Target: MIEATHLYKHFGALTAVRDVSLRAADGRITGLLGPNGAGKSTTLRMLYTVLRPDAGDALIDGHSTVRSPLQAARRLGVLTHGAAIYPNLTARENILYFGALHGLTRAAARERAAELVGLLEMEEFADRRAKGFSQGERVKTALARALVHRPRNLVLDEPTNGLDVIAVRALRRLSRRPSLL

Starting binder, a 65-residue minibinder: SIIDDIIEIVKEPDEEALIELVKKYPDNKNLKFFVERYFEAGIDSKEMKRSFAEHLLDIIKEAEQ

This is the structural model for those sequences.
Amino acid sequence: MIEATHLYKHFGALTAVRDVSLRAADGRITGLLGPNGAGKSTTLRMLYTVLRPDAGDALIDGHSTVRSPLQAARRLGVLTHGAAIYPNLTARENILYFGALHGLTRAAARERAAELVGLLEMEEFADRRAKGFSQGERVKTALARALVHRPRNLVLDEPTNGLDVIAVRALRRLSRRPSLL
Amino acid sequence: SIIDDIIEIVKEPDEEALIELVKKYPDNKNLKFFVERYFEAGIDSKEMKRSFAEHLLDIIKEAEQ
Repeated sequence: MIEATHLYKHFGALTAVRDVSLRAADGRITGLLGPNGAGKSTTLRMLYTVLRPDAGDALIDGHSTVRSPLQAARRLGVLTHGAAIYPNLTARENILYFGALHGLTRAAARERAAELVGLLEMEEFADRRAKGFSQGERVKTALARALVHRPRNLVLDEPTNGLDVIAVRALRRLSRRPSLL
Repeated sequence: SIIDDIIEIVKEPDEEALIELVKKYPDNKNLKFFVERYFEAGIDSKEMKRSFAEHLLDIIKEAEQ
């Protein structure tokens, strides 16, 4: 569950986020609506702990991004439009690297990577270097990286066309009642 | 110390300083993880960079407790 309460963010005189509250319940797809420049990306960046809120709080599975940001971040997968994967690593190596960053043992990361390769239908390219991947191959690799630590919550920040469909399908196969925002 | 180094980045936010910080502390997986999220987020204003550095300071302090 993702739960934000009265989030505020200022950059100088600009109030980028003013009193934003939202809830992404388990088992639901929740959209963040508004015109471009309405602070949607700034709100998401506070949820995945890149930006510190000036006021309010956000909870990821009950863990505050303000008071316990490390615990909150471990319960969240993030996929951005820029999805920068490491081009000199294979798709599998990209997944394993992020598994290690999340503290998975080598054995646990290998097992999880194999599971994600199967679920996302990555068998044909998993052991090729990511340099020169198609958009679909890059998106699957980035999504697998976001899911390696078994988060119950996923955030899509400016997803490309069709990415939300791929993410929804993957989450349904991997988790009961995921939160997707 | 890593805390002192992050405090200097808060004073003068700079992406190269974040890269050098990760190189200086290569065994700190929490540092690597949050710097990676910073680059994935694509923030580009000095105030956003300062906000990240302030939050990174809190994260590293939490990890050392």

The target was an ATP-binding cassette domain-containing protein from Pseudomonadota, and the sequence may be only one domain of it. Every structure and every outcome here was computed, not measured, so experiments could disagree.

The binder met the target through helix 3 (N30 to A41), helix 4 (E47 to E62) and I43 in the loop between them. The target's side was mixed. Its nonpolar surface included F11, V50, L51, P69, L70, A73, V78, F98 and L101, while K9, R45, R52, R67 and R145 made it rich in positive charge. In the starting pose, binder F33 and F34 lay against target A73, binder E40 formed a salt bridge with target R145, and binder D58 formed another with target R52. Each mutant below was built on the current lead, which at the outset was the starting binder.

**Mutant 1: A41L/S51V**

The A41L/S51V mutant ranked far lower than the current lead, which was kept. A41, late in helix 3, had made a backbone hydrogen bond to target R45 and rested against target Y48 and V50. S51, in helix 4, had hydrogen-bonded to target K9 and to the backbone of target R52. The mutant could not be placed on the target with confidence, so no new contacts can be read. Valine's side chain cannot form hydrogen bonds, which may have contributed, but the two mutations were not separated.

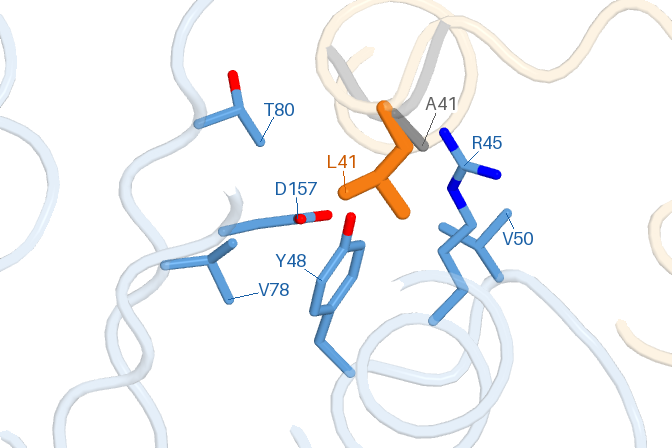
A41L laid onto the earlier design's pose, with the old side chain gray, the new one orange and target residues, including R45, Y48 and V50, blue. In every panel, a dashed line is a polar contact in that particular model; the description keeps to bonds found in a majority of the models.

**Mutant 2: F33L/E62W**

Computed binding barely moved with F33L/E62W, and the current lead was kept. In helix 3, F33 had touched target A73 and H102; L33 kept only H102. Near the end of helix 4, E62 had lain against target S68 and P69 and hydrogen-bonded to the backbone of L70; W62 kept only S68. Elsewhere, binder F34 gained target T49 and binder M48 lost target L51. The listed losses outnumber the gains, so the contacts do not explain the level result.

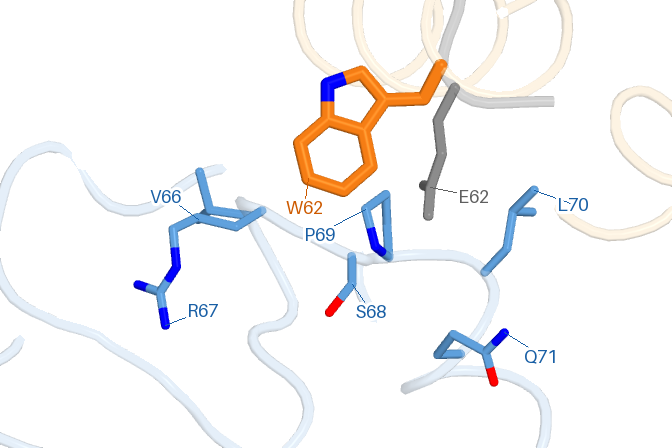
E62W near target S68, P69 and L70.

**Mutant 3: R37M**

The R37M mutation was predicted to be tolerated, with no real change in rank, and the current lead was kept. R37, in the middle of helix 3, had packed against target Y48 and hydrogen-bonded to the backbone of target L76. M37 lost that bond, stayed on Y48 and added target V78. The new nonpolar contact probably made up for the lost polar one.

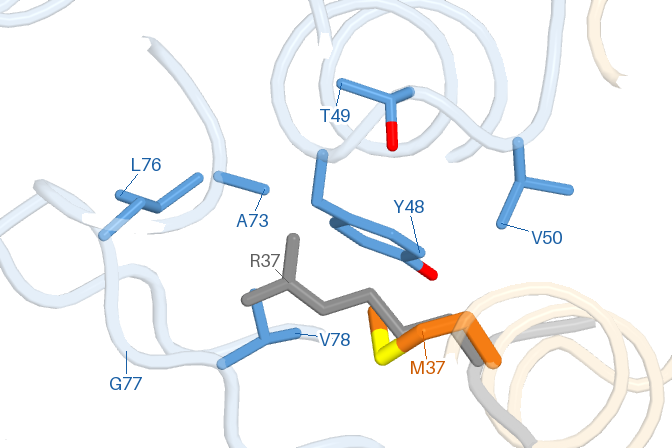
R37M near target Y48, L76 and V78.

**Mutant 4: M48I/F52L**

M48I/F52L was predicted to bind worse, so the current lead was kept. Both positions are in helix 4. M48 had touched target F11 and L51, and I48 held only F11. F52 had packed on target V50, and L52 kept V50 while adding L51. Binder I43 lost V50, yet binder K32 and E36 gained contacts with target Y97, and R37 gained a hydrogen bond to the backbone of Y48. This tally does not account for the drop, and neither mutation can be singled out.

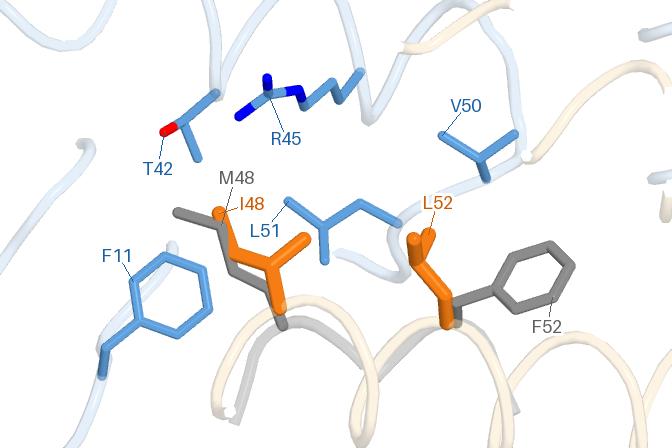
M48I and F52L near target F11, V50 and L51.

**Mutant 5: S51Y**

S51Y was predicted to destabilize the complex, and the current lead was kept. S51 had hydrogen-bonded to target K9 and to the backbone of target R52. Y51 lost both bonds and instead lay against target K9 and F11. Binder K32 and E36 also picked up target Y97. The large ring was probably a poor replacement for a small polar side chain here, even with the extra contacts.

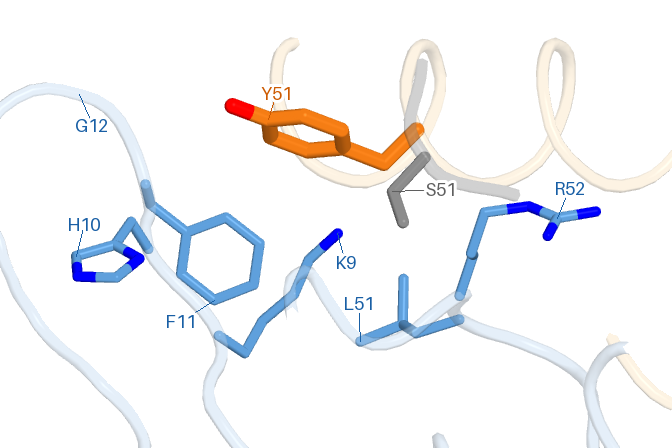
S51Y near target K9, F11 and R52.

**Mutant 6: E54L**

With E54L, computed binding stayed level, and the current lead was kept. E54, in helix 4, had only grazed target R52, and L54 had no lasting contact with the target at all. The position probably lies too far out for its side chain to matter much.

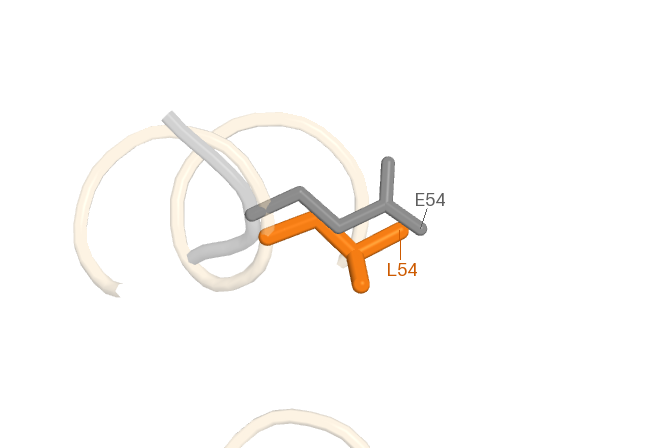
E54L, with no target residue close enough to be drawn.

**Mutant 7: E40D/E47S**

The pair E40D/E47S was predicted to be advantageous, and the mutant became the current lead. In helix 3, D40 kept everything E40 had: the backbone hydrogen bond to target T80 and the salt bridge with target R145. At the start of helix 4, S47 still touched target F11 but lost the hydrogen bond E47 had made to the backbone of G12. Aspartate carries the same negative charge as glutamate, which fits the retained salt bridge. The contacts do not show where the gain came from, and the two mutations were not yet separated.

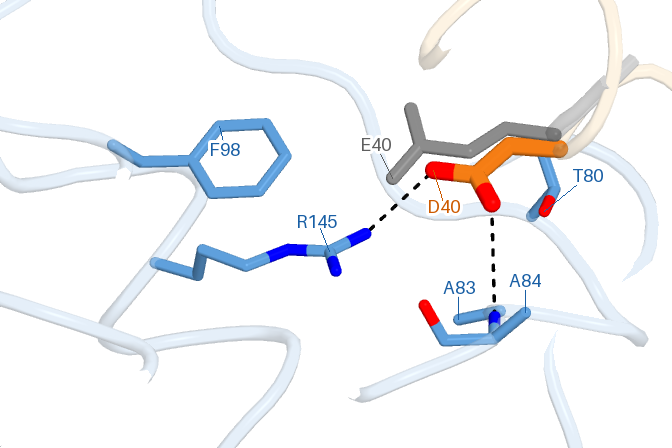
E40D near target T80 and R145.

**Mutant 8: I43W**

I43W lowered the computed binding, so the D40/S47 lead was kept. I43, in the loop between the helices, had lain against target R45, V50 and L51, and W43 touched the same three. The differences were in its neighbors. Binder A41 and G42 gained contacts with R45, but R37 lost target Y48, A41 lost V50 and M48 lost L51. Tryptophan's bulk may have disturbed the surrounding packing.

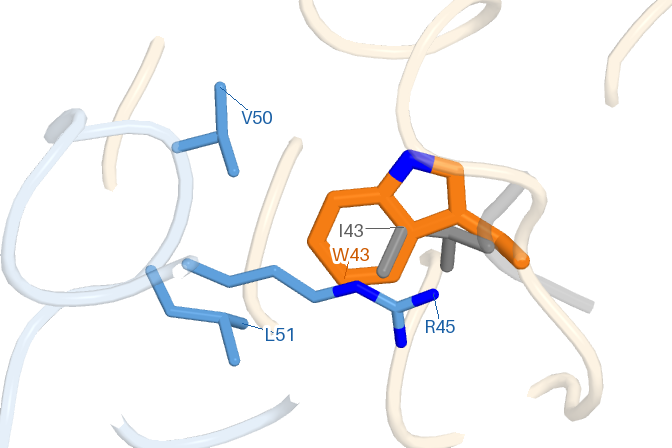
I43W near target R45, V50 and L51.

**Mutant 9: K32W/F33Y**

The K32W/F33Y mutant ranked lower, and the current lead was kept. K32, in helix 3, had packed on target L101; W32 kept that contact and added both packing and a hydrogen bond with target Y97. Y33 held the same target residues as F33, namely F98, L101 and H102. Binder E62 gained a hydrogen bond to the backbone of Q71, while R37 lost its bond to the backbone of L76. R37M had lost that same bond without penalty, so it is an unlikely culprit, and the contacts leave the drop unexplained.

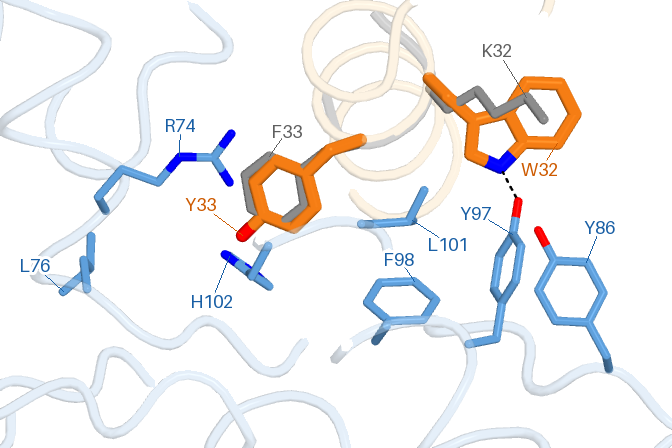
F33Y and K32W near target Y97, F98, L101 and H102.

**Mutant 10: R37M/H55N/D58R**

For R37M/H55N/D58R, computed binding was about the same, and the current lead was kept. M37 again held target Y48 and V78 but lost V50 and the bond to the L76 backbone. In helix 4, N55 kept H55's hydrogen bond to the backbone of target T49 and its packing on R52, but lost the bond to the T65 backbone. D58 had formed a salt bridge with target R52. R58 put a like charge beside it, yet packed on R52 and hydrogen-bonded to the backbone of V66. Those new contacts may have offset the repulsion.

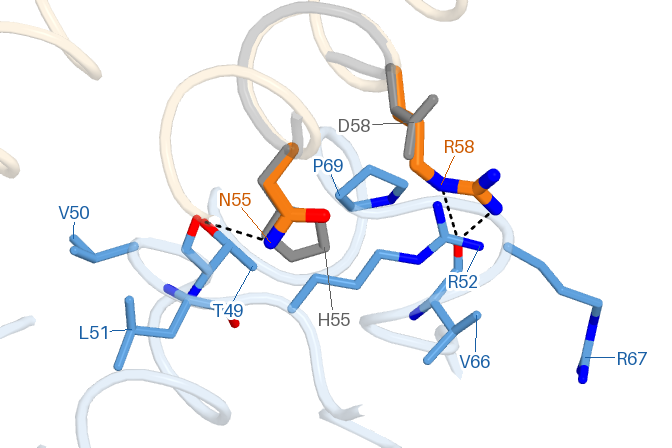
H55N and D58R near target T49, R52 and V66.

**Mutant 11: S47E**

S47E, which restored the original glutamate, left computed binding essentially where it was, and the current lead was kept. E47 touched target F11, just as S47 had, and its former bond to the G12 backbone did not return. Since undoing E47S cost nothing, E40D probably carried most of the gain seen when the two were introduced together.

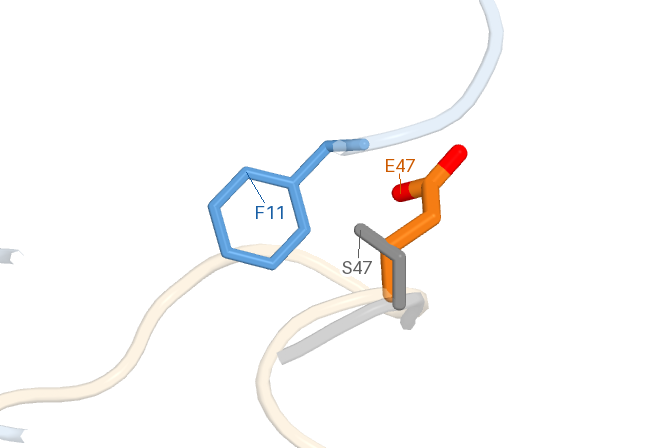
S47E near target F11.

**Mutant 12: R37T/I43V/F52Y**

R37T/I43V/F52Y was predicted to bind worse, and the current lead was kept. T37 stayed on target Y48 and V50 but lost V78 and the hydrogen bond to the L76 backbone. V43 only brushed V50, where I43 had also held R45 and L51. Y52 packed on V50 exactly as F52 had. The smaller side chains at 37 and 43 may have reached too little of the target, though the three mutations were not separated.

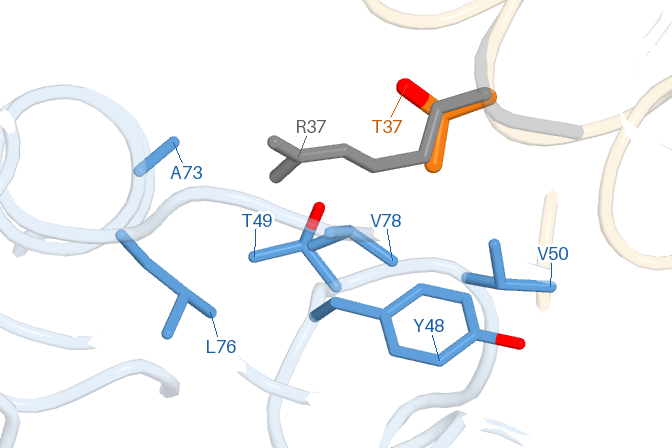
R37T near target Y48, V50, L76 and V78.

**Mutant 13: F34K/H55N/D58R**

F34K/H55N/D58R was predicted to stabilize the complex, and it became the current lead. F34, in helix 3, had lain against target L70 and A73. K34 instead hydrogen-bonded to T49 and to the backbones of Y48 and T49, while neighboring binder F33 took up L70, A73 and R74. N55 and R58 made the same contacts as in the earlier triple mutant. Some contacts were lost: R37 with V50, M48 with L51, and S51 with the R52 backbone. H55N/D58R had brought no gain alongside R37M, so F34K is the likelier source, but it was never tested alone.

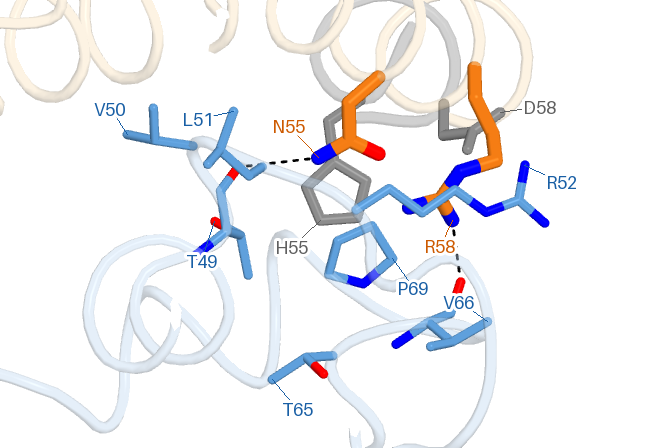
H55N and D58R near target T49, R52, V66 and P69.

**Mutant 14: E36Q/I43T**

E36Q/I43T ranked level with the current lead, which was kept. E36, in helix 3, had hydrogen-bonded to target Y86 and Y97 and packed on Y86, F98 and L101. Q36 kept the Y86 bond and its places on F98 and L101, but lost the bond to Y97. T43 only skimmed target R45, and binder A41 lost R45 and V50. Glutamine is uncharged but can still hydrogen-bond, which may be why the swap was tolerated.

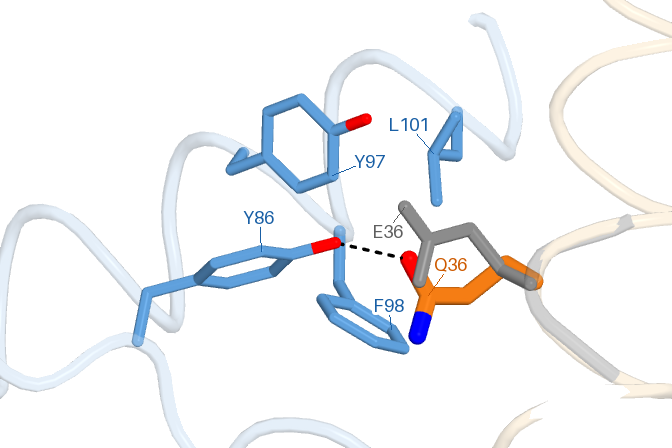
E36Q near target Y86, Y97, F98 and L101.

**Mutant 15: F52Y**

By itself, F52Y raised the computed binding, and the mutant became the current lead. Y52 packed on target V50, as F52 had, and no other contact changed. Tyrosine keeps the aromatic ring and adds a polar hydroxyl, but the contacts do not show what that hydroxyl contributed. The result also makes F52Y a less likely cause of the earlier triple mutant's drop, although the background had changed since then.

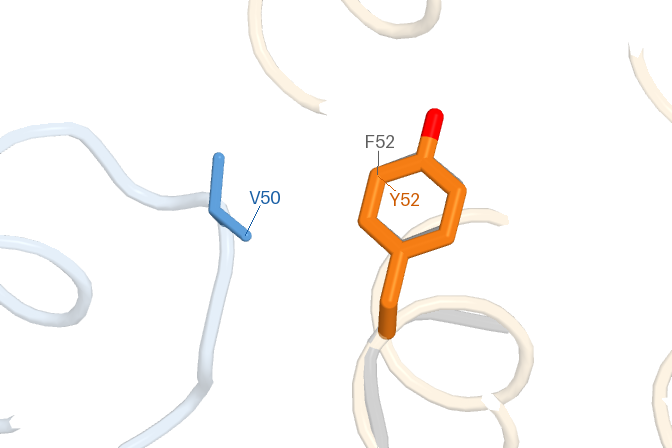
F52Y near target V50.

**Mutant 16: R37M/E62L**

R37M/E62L ranked higher and became the current lead. M37 gave up R37's hydrogen bonds to the backbones of target A73 and L76, kept V78 and gained Y48. E62 had only skimmed target R67, S68 and P69, whereas L62 packed firmly on P69. Binder D40 also gained a hydrogen bond to the backbone of A84, while A41 lost R45. R37M had been neutral alone, so nonpolar L62 against proline is the likelier source of the gain, though this was not isolated.

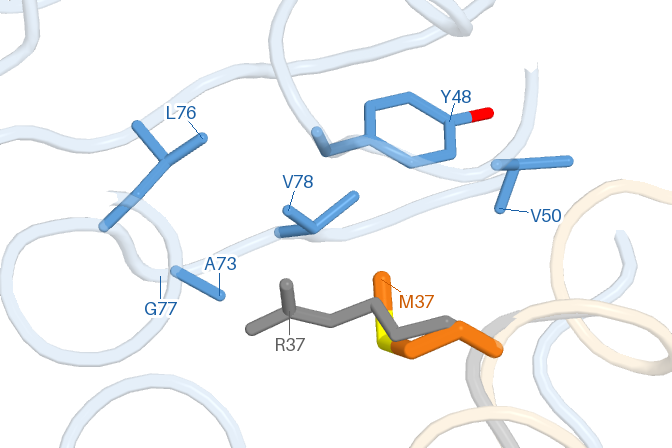
R37M near target Y48, L76 and V78.

**The overall best**

The R37M/E62L mutant was the best of the series. It was predicted to bind far better than the starting binder, with a confidently modelled interface.

Best binder: SIIDDIIEIVKEPDEEALIELVKKYPDNKNLKFKVEMYFDAGIDSKSMKRSYAENLLRIIKLAEQ

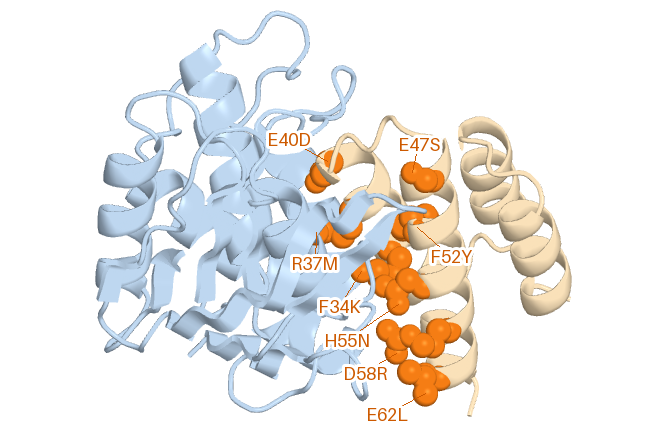
The whole complex, with the target pale blue, the binder pale orange and side chains that differ from the starting binder shown as orange spheres.

**What this target wants from a binder**

The predictions favor a helix 3 that mixes acidic, aromatic and flexible side chains. Position 40 should be acidic to pair with target R145, and aspartate looked better than glutamate. Position 36 needs a side chain that can hydrogen-bond to Y86, and glutamate or glutamine served. Position 37 accepted methionine against Y48 and V78 in every background tried. Lysine at 34 is favored for its bonds around T49, with phenylalanine at 33 covering L70 and A73, though the lysine was only tested in company. K32 and F33 are best left alone together, since K32W/F33Y lowered the ranking.

In helix 4, position 52 wants an aromatic ring on V50, and tyrosine was the clearest single gain. Position 51 should stay a small polar serine near K9, as tyrosine was damaging and valine was part of the worst mutant. Position 62 seems to suit leucine on P69. Asparagine at 55 and arginine at 58 were acceptable, the latter despite sitting beside R52, but their own value remains unclear. Position 47 tolerated serine or glutamate, and position 54 hardly mattered.

The main things to avoid are tryptophan in the loop at 43, where isoleucine remains the safe choice, and bulk at 51. Changes at 41 and 48 also call for caution, since both appeared only in pairs that ranked lower. A final lesson is that counting contacts was an unreliable guide: several mutants gained them and still fell in rank, while F52Y rose without adding any.